A minibinder against a TonB C-terminal domain

The target is a TonB C-terminal domain-containing protein from Xanthomonadaceae, possibly a single domain of it. Its site consists of one face of a helix, the loop that follows, and a stretch at the end of the chain.

Target sequence: MGFDQAKTLADENEASLSKETKSRLLQAQGNALGSAMTTCGRPGMDLSAFSVVFSLNADGSVAESWRKGETPLAQCVHQAISAYGLAGQWPTPFYTSIELSFNKP

Starting binder, 69 residues: GEKRYYLAVPLSEGEVLVAELPVKPNPVPGAFVAEVEPDEVVRYELDDGVYYFEFDENDELVIRYEPKN

A model of the two together, with the target as the first chain:
């Protein structure tokens, strides 16, 4: 399975969530991203946008993952979020995506 | 208007890694959350200087930095 197919599954899975579960997903994504940004951020990095898709186990640990973007920041964030997980209670398999854009002063 | 949330990680003097989040995250050591409203300039004072968050005419985030000296 490639990135595009995984992204399609993520869009479908996310659209099926209740407002409450979607809020919990967004919170878990934000927490994981926050940890990844502090782990991976360094002065002068290429900040080009990238996307990641995760297939989650029921507890939110990452079963499989895909990335579209090849910068060092994209690679680091992908790995950091994969290790951190998206803690929660999810249907299995559950696909979710994170599209990442960064701003620099 | 609706507030927009940004997680900001200071990297060096005047350099900050910033991503928009759809919800306010839990606190992250070494980072701060900027809550920015449309049509206003929001000011965050840190140890190294002051960061100003605002939107330009295209609704794109612009960050300005003023060092302490």
């Amino acid at each position: 399975m490639g990135f595009d197919q995984a992204k399609t599954l993520a869009d479908e899975n996310e659209a099926s969530l209740s407002k409450e579960t979607k809020s919990r997903l967004l919170q878990a994504q934000g927490n994981a991203l926050g940890s990844a940004m502090t782990t991976c951020g360094r002065p002068g990095m290429d900040l080009s946008a990238f996307s990641v898709v995760f297939s989650l186990n029921a507890d939110g640990s990452v079963a499989e993952s895909w990335r579209k973007g090849e910068t060092p920041l994209a690679q680091c964030v992908h790995q950091a979020i994969s290790a951190y997980g998206l803690a929660g209670q999810w249907p299995t398999p559950f696909y979710t995506s994170i599209e990442l854009s960064f701003n620099k002063p | 208007g609706e507030k927009r949330y940004y997680l900001a990680v200071p990297l060096s003097e005047g350099e900050v890694l910033v991503a928009e989040l759809p919800v306010k995250p839990n606190p992250v050591p070494g980072a701060f959350v900027a809550e920015v409203e449309p049509d206003e300039v929001v000011r965050y004072e840190l140890d190294d200087g002051v960061y100003y968050f605002e939107f330009d005419e295209n609704d794109e985030l612009v960050i300005r930095y003023e060092p302490k000296n």

The binder's first two strands lay L7, V9, L17 and A19 against target M37, while the backbone of binder V18 hydrogen-bonds to that of target N103. A binder loop, including P22 to V28, follows the helix. Each variant is ranked against the best design so far, and its mutations are carried forward only where stated. All structures and outcomes here come from computation, not from an assay.

Step 1. Once V18P is introduced, the binder is predicted to become far weaker. The variant cannot be placed reliably on the target, so its contacts are unknown. Proline lacks an amide hydrogen and fits poorly in strands, so it probably disrupts the backbone pairing with target N103.

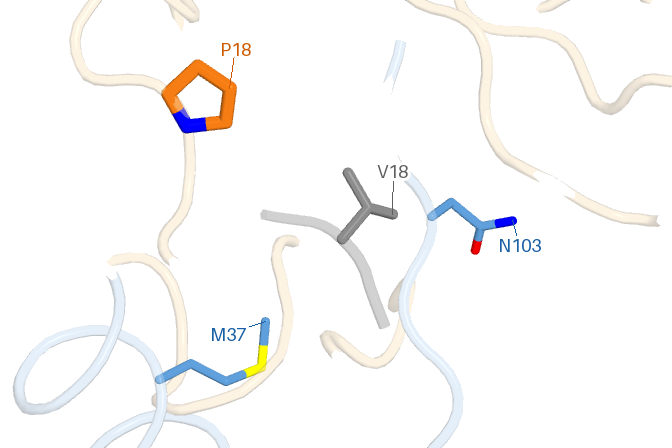
V18P laid onto the earlier design's pose beside target M37 and N103, with the old side chain gray, the new one orange and target residues blue. Each close-up shows one of several predicted models, with close polar atoms joined by dashes; the text follows the consensus of the predictions, so the two can differ.

Step 2. The mutations are V9M, L11W and L17I, and the predicted hold on the target is far looser. The original residues cover target M37, T38, G41 to P43, L47 and F102; the variant yields no dependable binding geometry. All three replacements are hydrophobic, which suggests that shape matters, but none can be blamed individually.

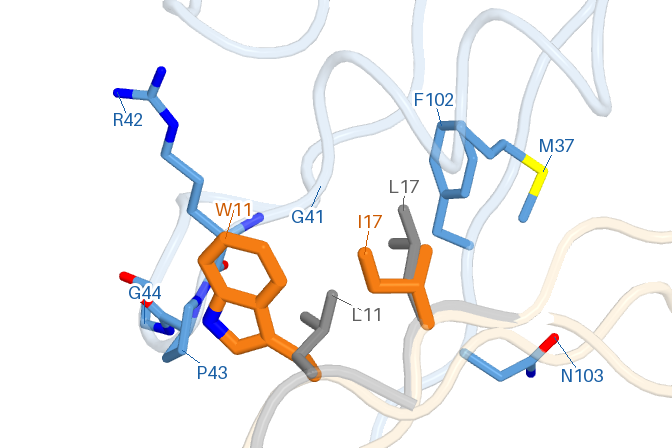
L11W and L17I laid onto the earlier design's pose, near target M37, P43 and F102.

Step 3. Should V16R, N26T and I63V be adopted, the target is expected to be held far more weakly. Arginine only grazes target P105, where binder V16 rests. Threonine trades packing against target N31 for an extra hydrogen bond, and binder V63 still meets target P105. Poorer nonpolar cover of that proline may contribute, though the effects are not separated.

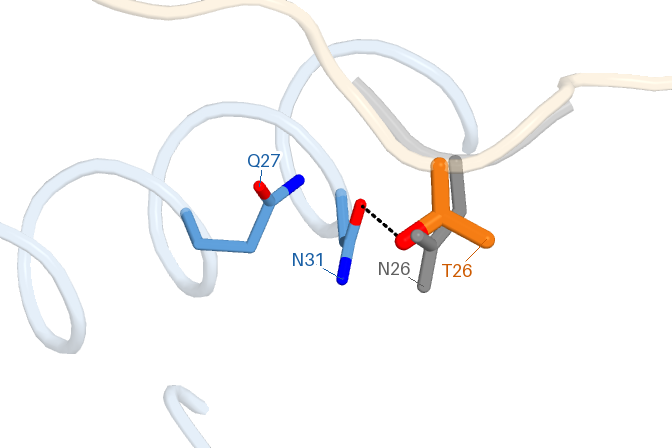
N26T beside target Q27 and N31.

Step 4. The L17W variant is predicted to bind far less strongly. Binder L17 sits among target M37, L47 and F102. Tryptophan keeps these partners and adds target G41 and L73, but binder E15 loses its hydrogen bond to the target G44 backbone, and binder V28 leaves target T38. The large ring plausibly fits only by displacing its neighbours.

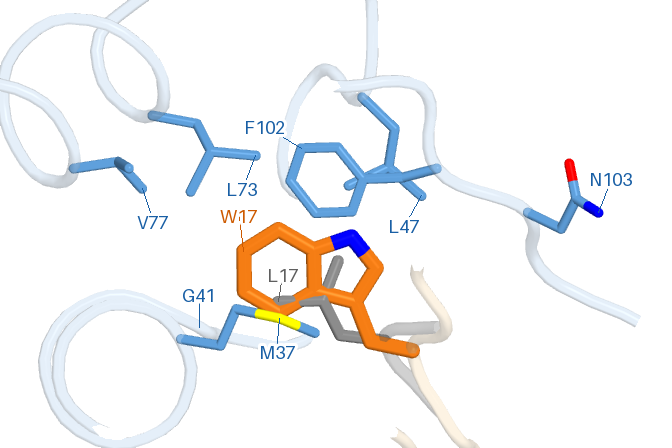
L17W among target M37, L47, L73 and F102.

Step 5. Grafting I63R onto the best design so far loosens its modelled grip. Isoleucine lies against target P105, which arginine scarcely reaches, and binder V16, L17 and L61 also lose contacts. A flexible, charged side chain seems a poor partner for the nonpolar proline ring.

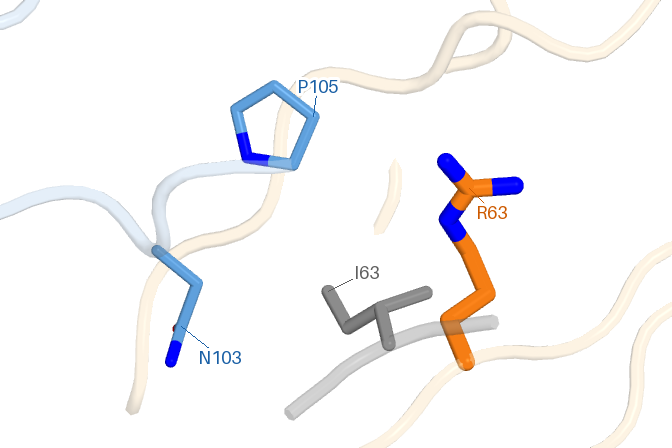
I63R beside target N103 and P105.

Step 6. With P22T introduced, predicted binding becomes weaker. Both residues touch target L26, while binder P25 gains target G30 and binder V28 loses target T38. These contacts give no clear cause; proline may help by stiffening the loop.

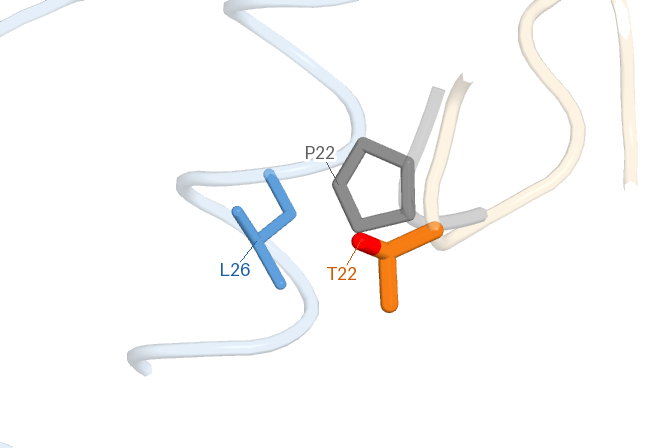
P22T beside target L26.

Step 7. The mutation is A31L, and the computed hold is looser. Alanine only brushes target T38. Leucine reaches target G34, but binder L7 loses that same glycine and binder V28 loses target T38. The added bulk appears to compete with residues already seated on the helix.

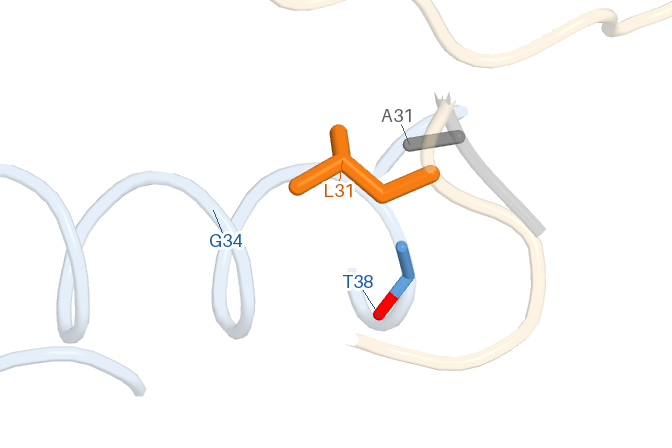
A31L beside target G34 and T38.

Step 8. Should L21V be adopted, the target is predicted to be held far more tightly, and the mutation is carried forward. Neither side chain does more than skim target G30 and L33. Around it, however, binder L7 gains target L33 and binder P25 gains target G30 and N31, although binder V16, L17 and V28 lose contacts. The smaller, β-branched valine may act indirectly, letting the loop settle against the helix.

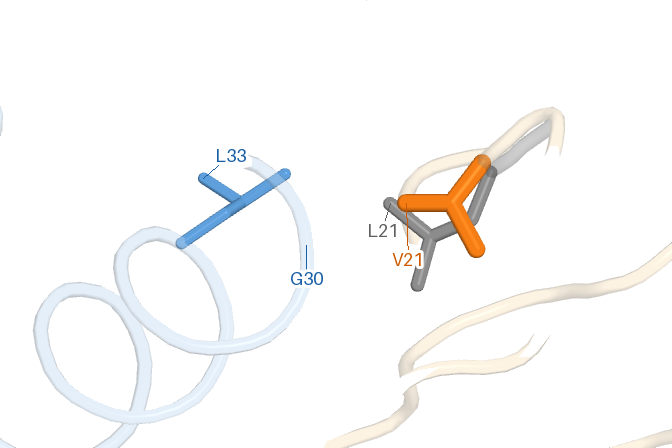
L21V near target G30 and L33.

Step 9. The Y6F variant is expected to bind about as strongly. Removing the hydroxyl ends a marginal contact with target N103, which apparently contributes little.

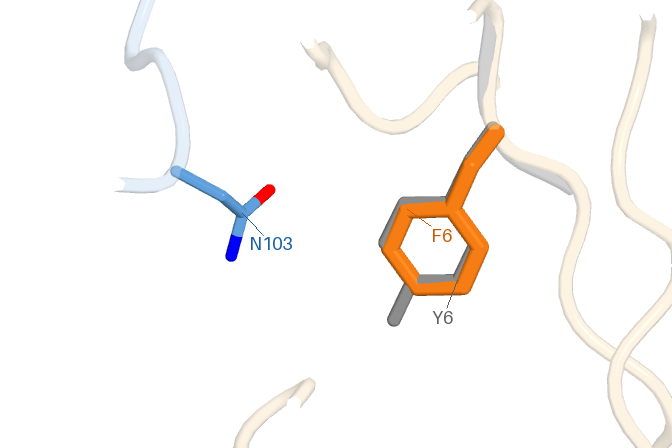
Y6F near target N103.

Step 10. Adding V16L to the best design so far improves its predicted grip, and the mutation is kept. Valine here no longer has a stable target contact, whereas the longer leucine reaches target P105. Binder Y51 joins it there, and binder L17 gains target L47 and L73, though binder P25 leaves target N31. Better enclosure of the target proline is a likely cause.

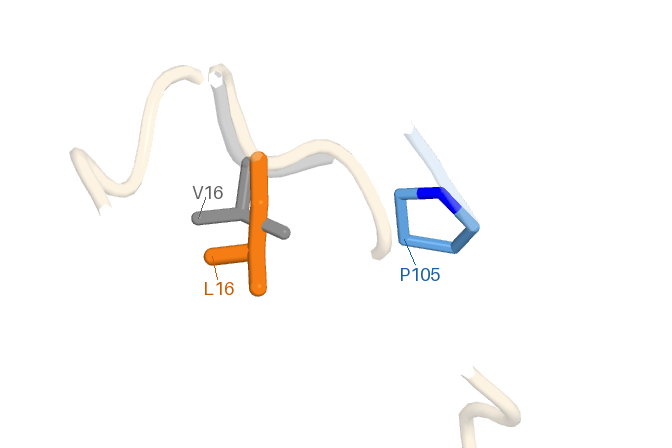
V16L beside target P105.

Step 11. Once V9K is introduced, the modelled binder becomes far weaker. Valine lies on target M37 and T38. Lysine hydrogen-bonds to both backbones but packs against only the methionine, and binder L7 and L17 lose target L33 and L73, respectively. The new bonds probably cannot repay the cost of bringing a charge into this nonpolar patch.

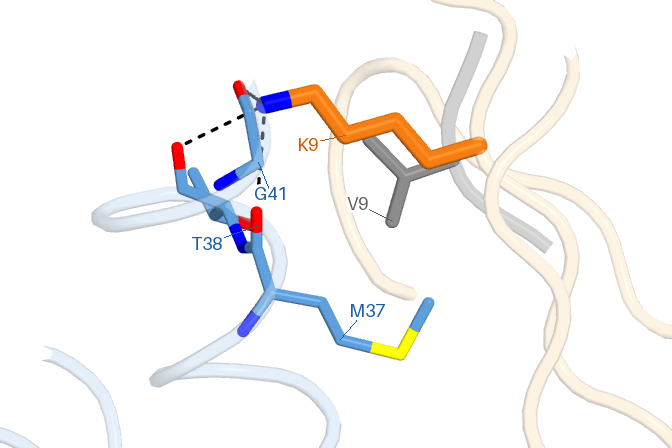
V9K beside target M37, T38 and G41.

Step 12. The mutation is D39N, and the predicted hold is neither appreciably tighter nor looser. Neither residue at this loop position makes a lasting target contact, consistent with its charge mattering little.

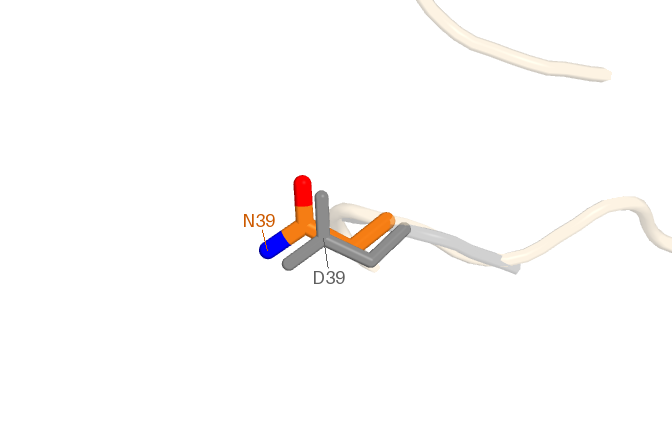
D39N, with no target residue close enough to be drawn.

Step 13. Should L7Q, L16H and V23L be adopted, the target is expected to be held far more weakly. Glutamine keeps target M37 but exchanges packing on target L33 and G34 for a hydrogen bond to the target G30 backbone. Histidine retains target P105, and binder L23 keeps target L26 while moving from target Q27 to S23. Polarity at binder position 7 is a plausible cause, but this step does not isolate it.

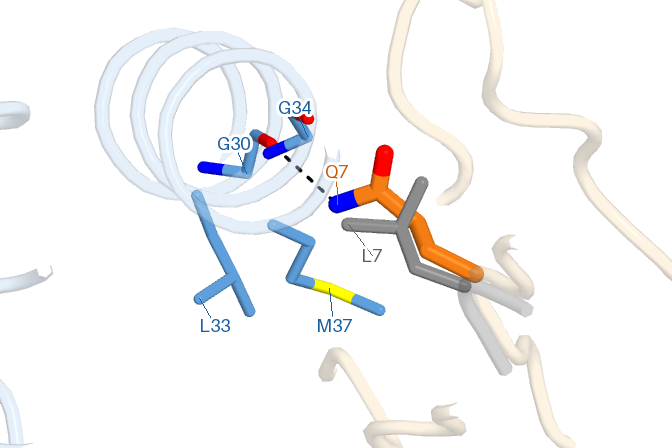
L7Q beside target G30, L33, G34 and M37.

Step 14. The L7K variant is predicted to bind far less strongly. Lysine still meets target G34 and M37 but loses target L33, and binder L17 loses target L73. With only one mutation involved, this is more direct evidence that this helix face prefers a nonpolar partner.

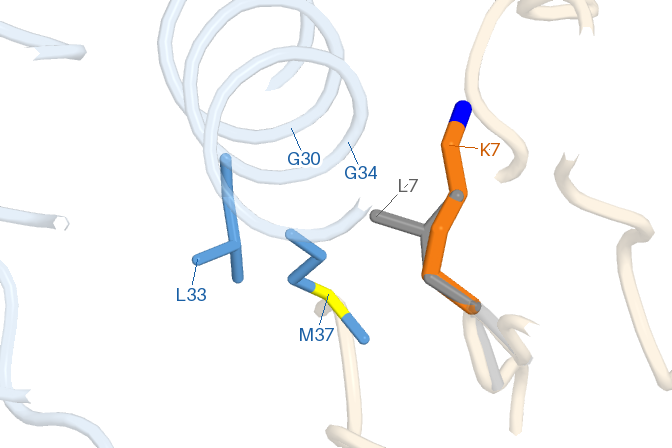
L7K beside target G30, L33, G34 and M37.

Step 15. Grafting N26E onto the best design so far leaves its computed grip essentially unchanged. Both residues lie against target N31 and hydrogen-bond to it through their own backbone, which may explain why the side-chain exchange is tolerated.

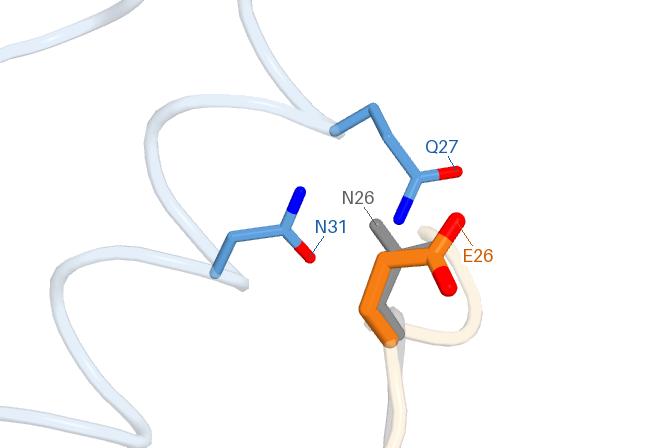
N26E beside target Q27 and N31.

Step 16. With V18N introduced, predicted binding becomes weaker. Asparagine preserves the backbone pairing with target N103 and adds hydrogen bonds to that residue. Yet binder L16 loses target P105, and binder L17 loses target L47 and L73. Valine favors strand geometry more than asparagine does, and may hold these neighbours in place.

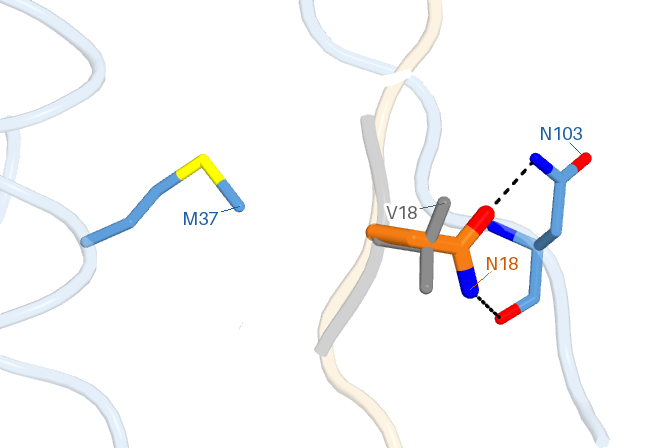
V18N beside target M37 and N103.

Step 17. The mutations are Y6F, S12A and V28P, and the predicted hold is tighter, so all three are kept. Phenylalanine makes no stable target contact, alanine largely gives up serine's contact with target P43, and proline replaces valine on target G34. Packing against target N31 passes from binder N26 to P25, and binder L17 loses target L73. Proline may preorganize the loop, but only Y6F has been tried alone, with little effect, so the credit remains unassigned.

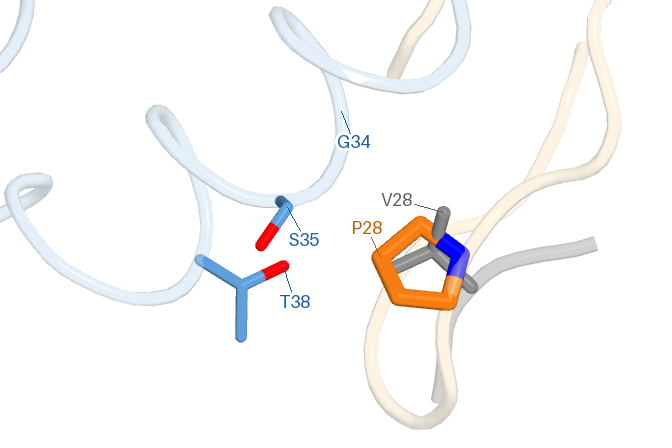
V28P beside target G34, S35 and T38.

Step 18. The L16M variant is expected to bind about as strongly, and leucine stays. Both reach target P105, suggesting that either of these longer nonpolar side chains suffices.

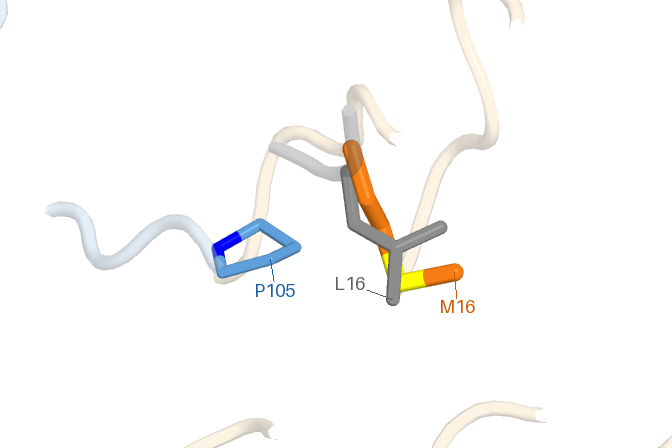
L16M beside target P105.

Step 19. Adding D59G to the best design so far leaves its predicted grip about the same. Neither aspartate nor glycine at this sixth-strand position engages the target consistently, which fits the lack of effect.

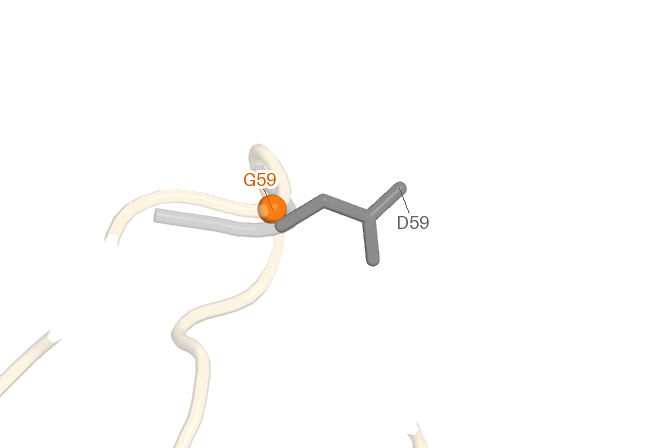
D59G, with no target residue near enough to be shown.

The best design overall is that of step 17. It carries Y6F, S12A, V16L, L21V and V28P, has a confidently modelled interface, and is predicted to bind far more tightly than the start.

Final sequence: GEKRYFLAVPLAEGELLVAEVPVKPNPPPGAFVAEVEPDEVVRYELDDGVYYFEFDENDELVIRYEPKN

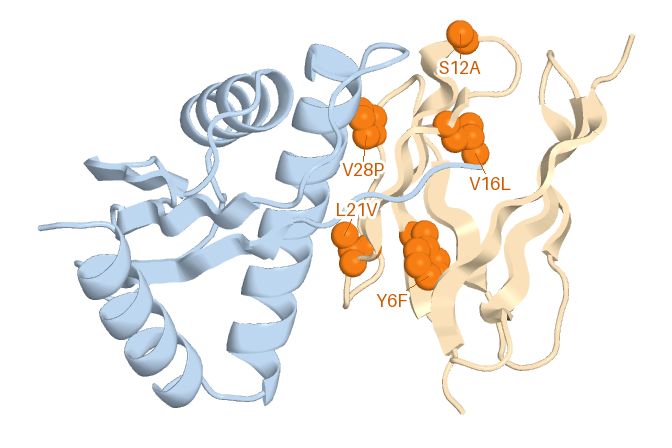
The final complex, with the target pale blue, the binder pale orange and side chains that differ from the start as orange spheres.

The predictions favor a nonpolar centre in which binder L7, V9, L17 and A19 surround target M37, with the last two also meeting target F102. Beside it, they favor a strand-forming residue such as binder V18 to pair with the backbone of target N103. Target P105 is best served by leucine or methionine at binder position 16, together with binder Y51 and I63, while binder L11 and E15 cover target P43. Along the helix, the preferred binder loop has a compact V21, retains P22 and a small A31, and offers the backbones of K24 and N26 to target Q27 and N31.

The predictions disfavor lysine at binder positions 7 and 9, arginine at 63, proline or asparagine at 18, and extra bulk at 17 or 31. Added hydrogen bonds do not appear to compensate when the nonpolar packing around them is lost.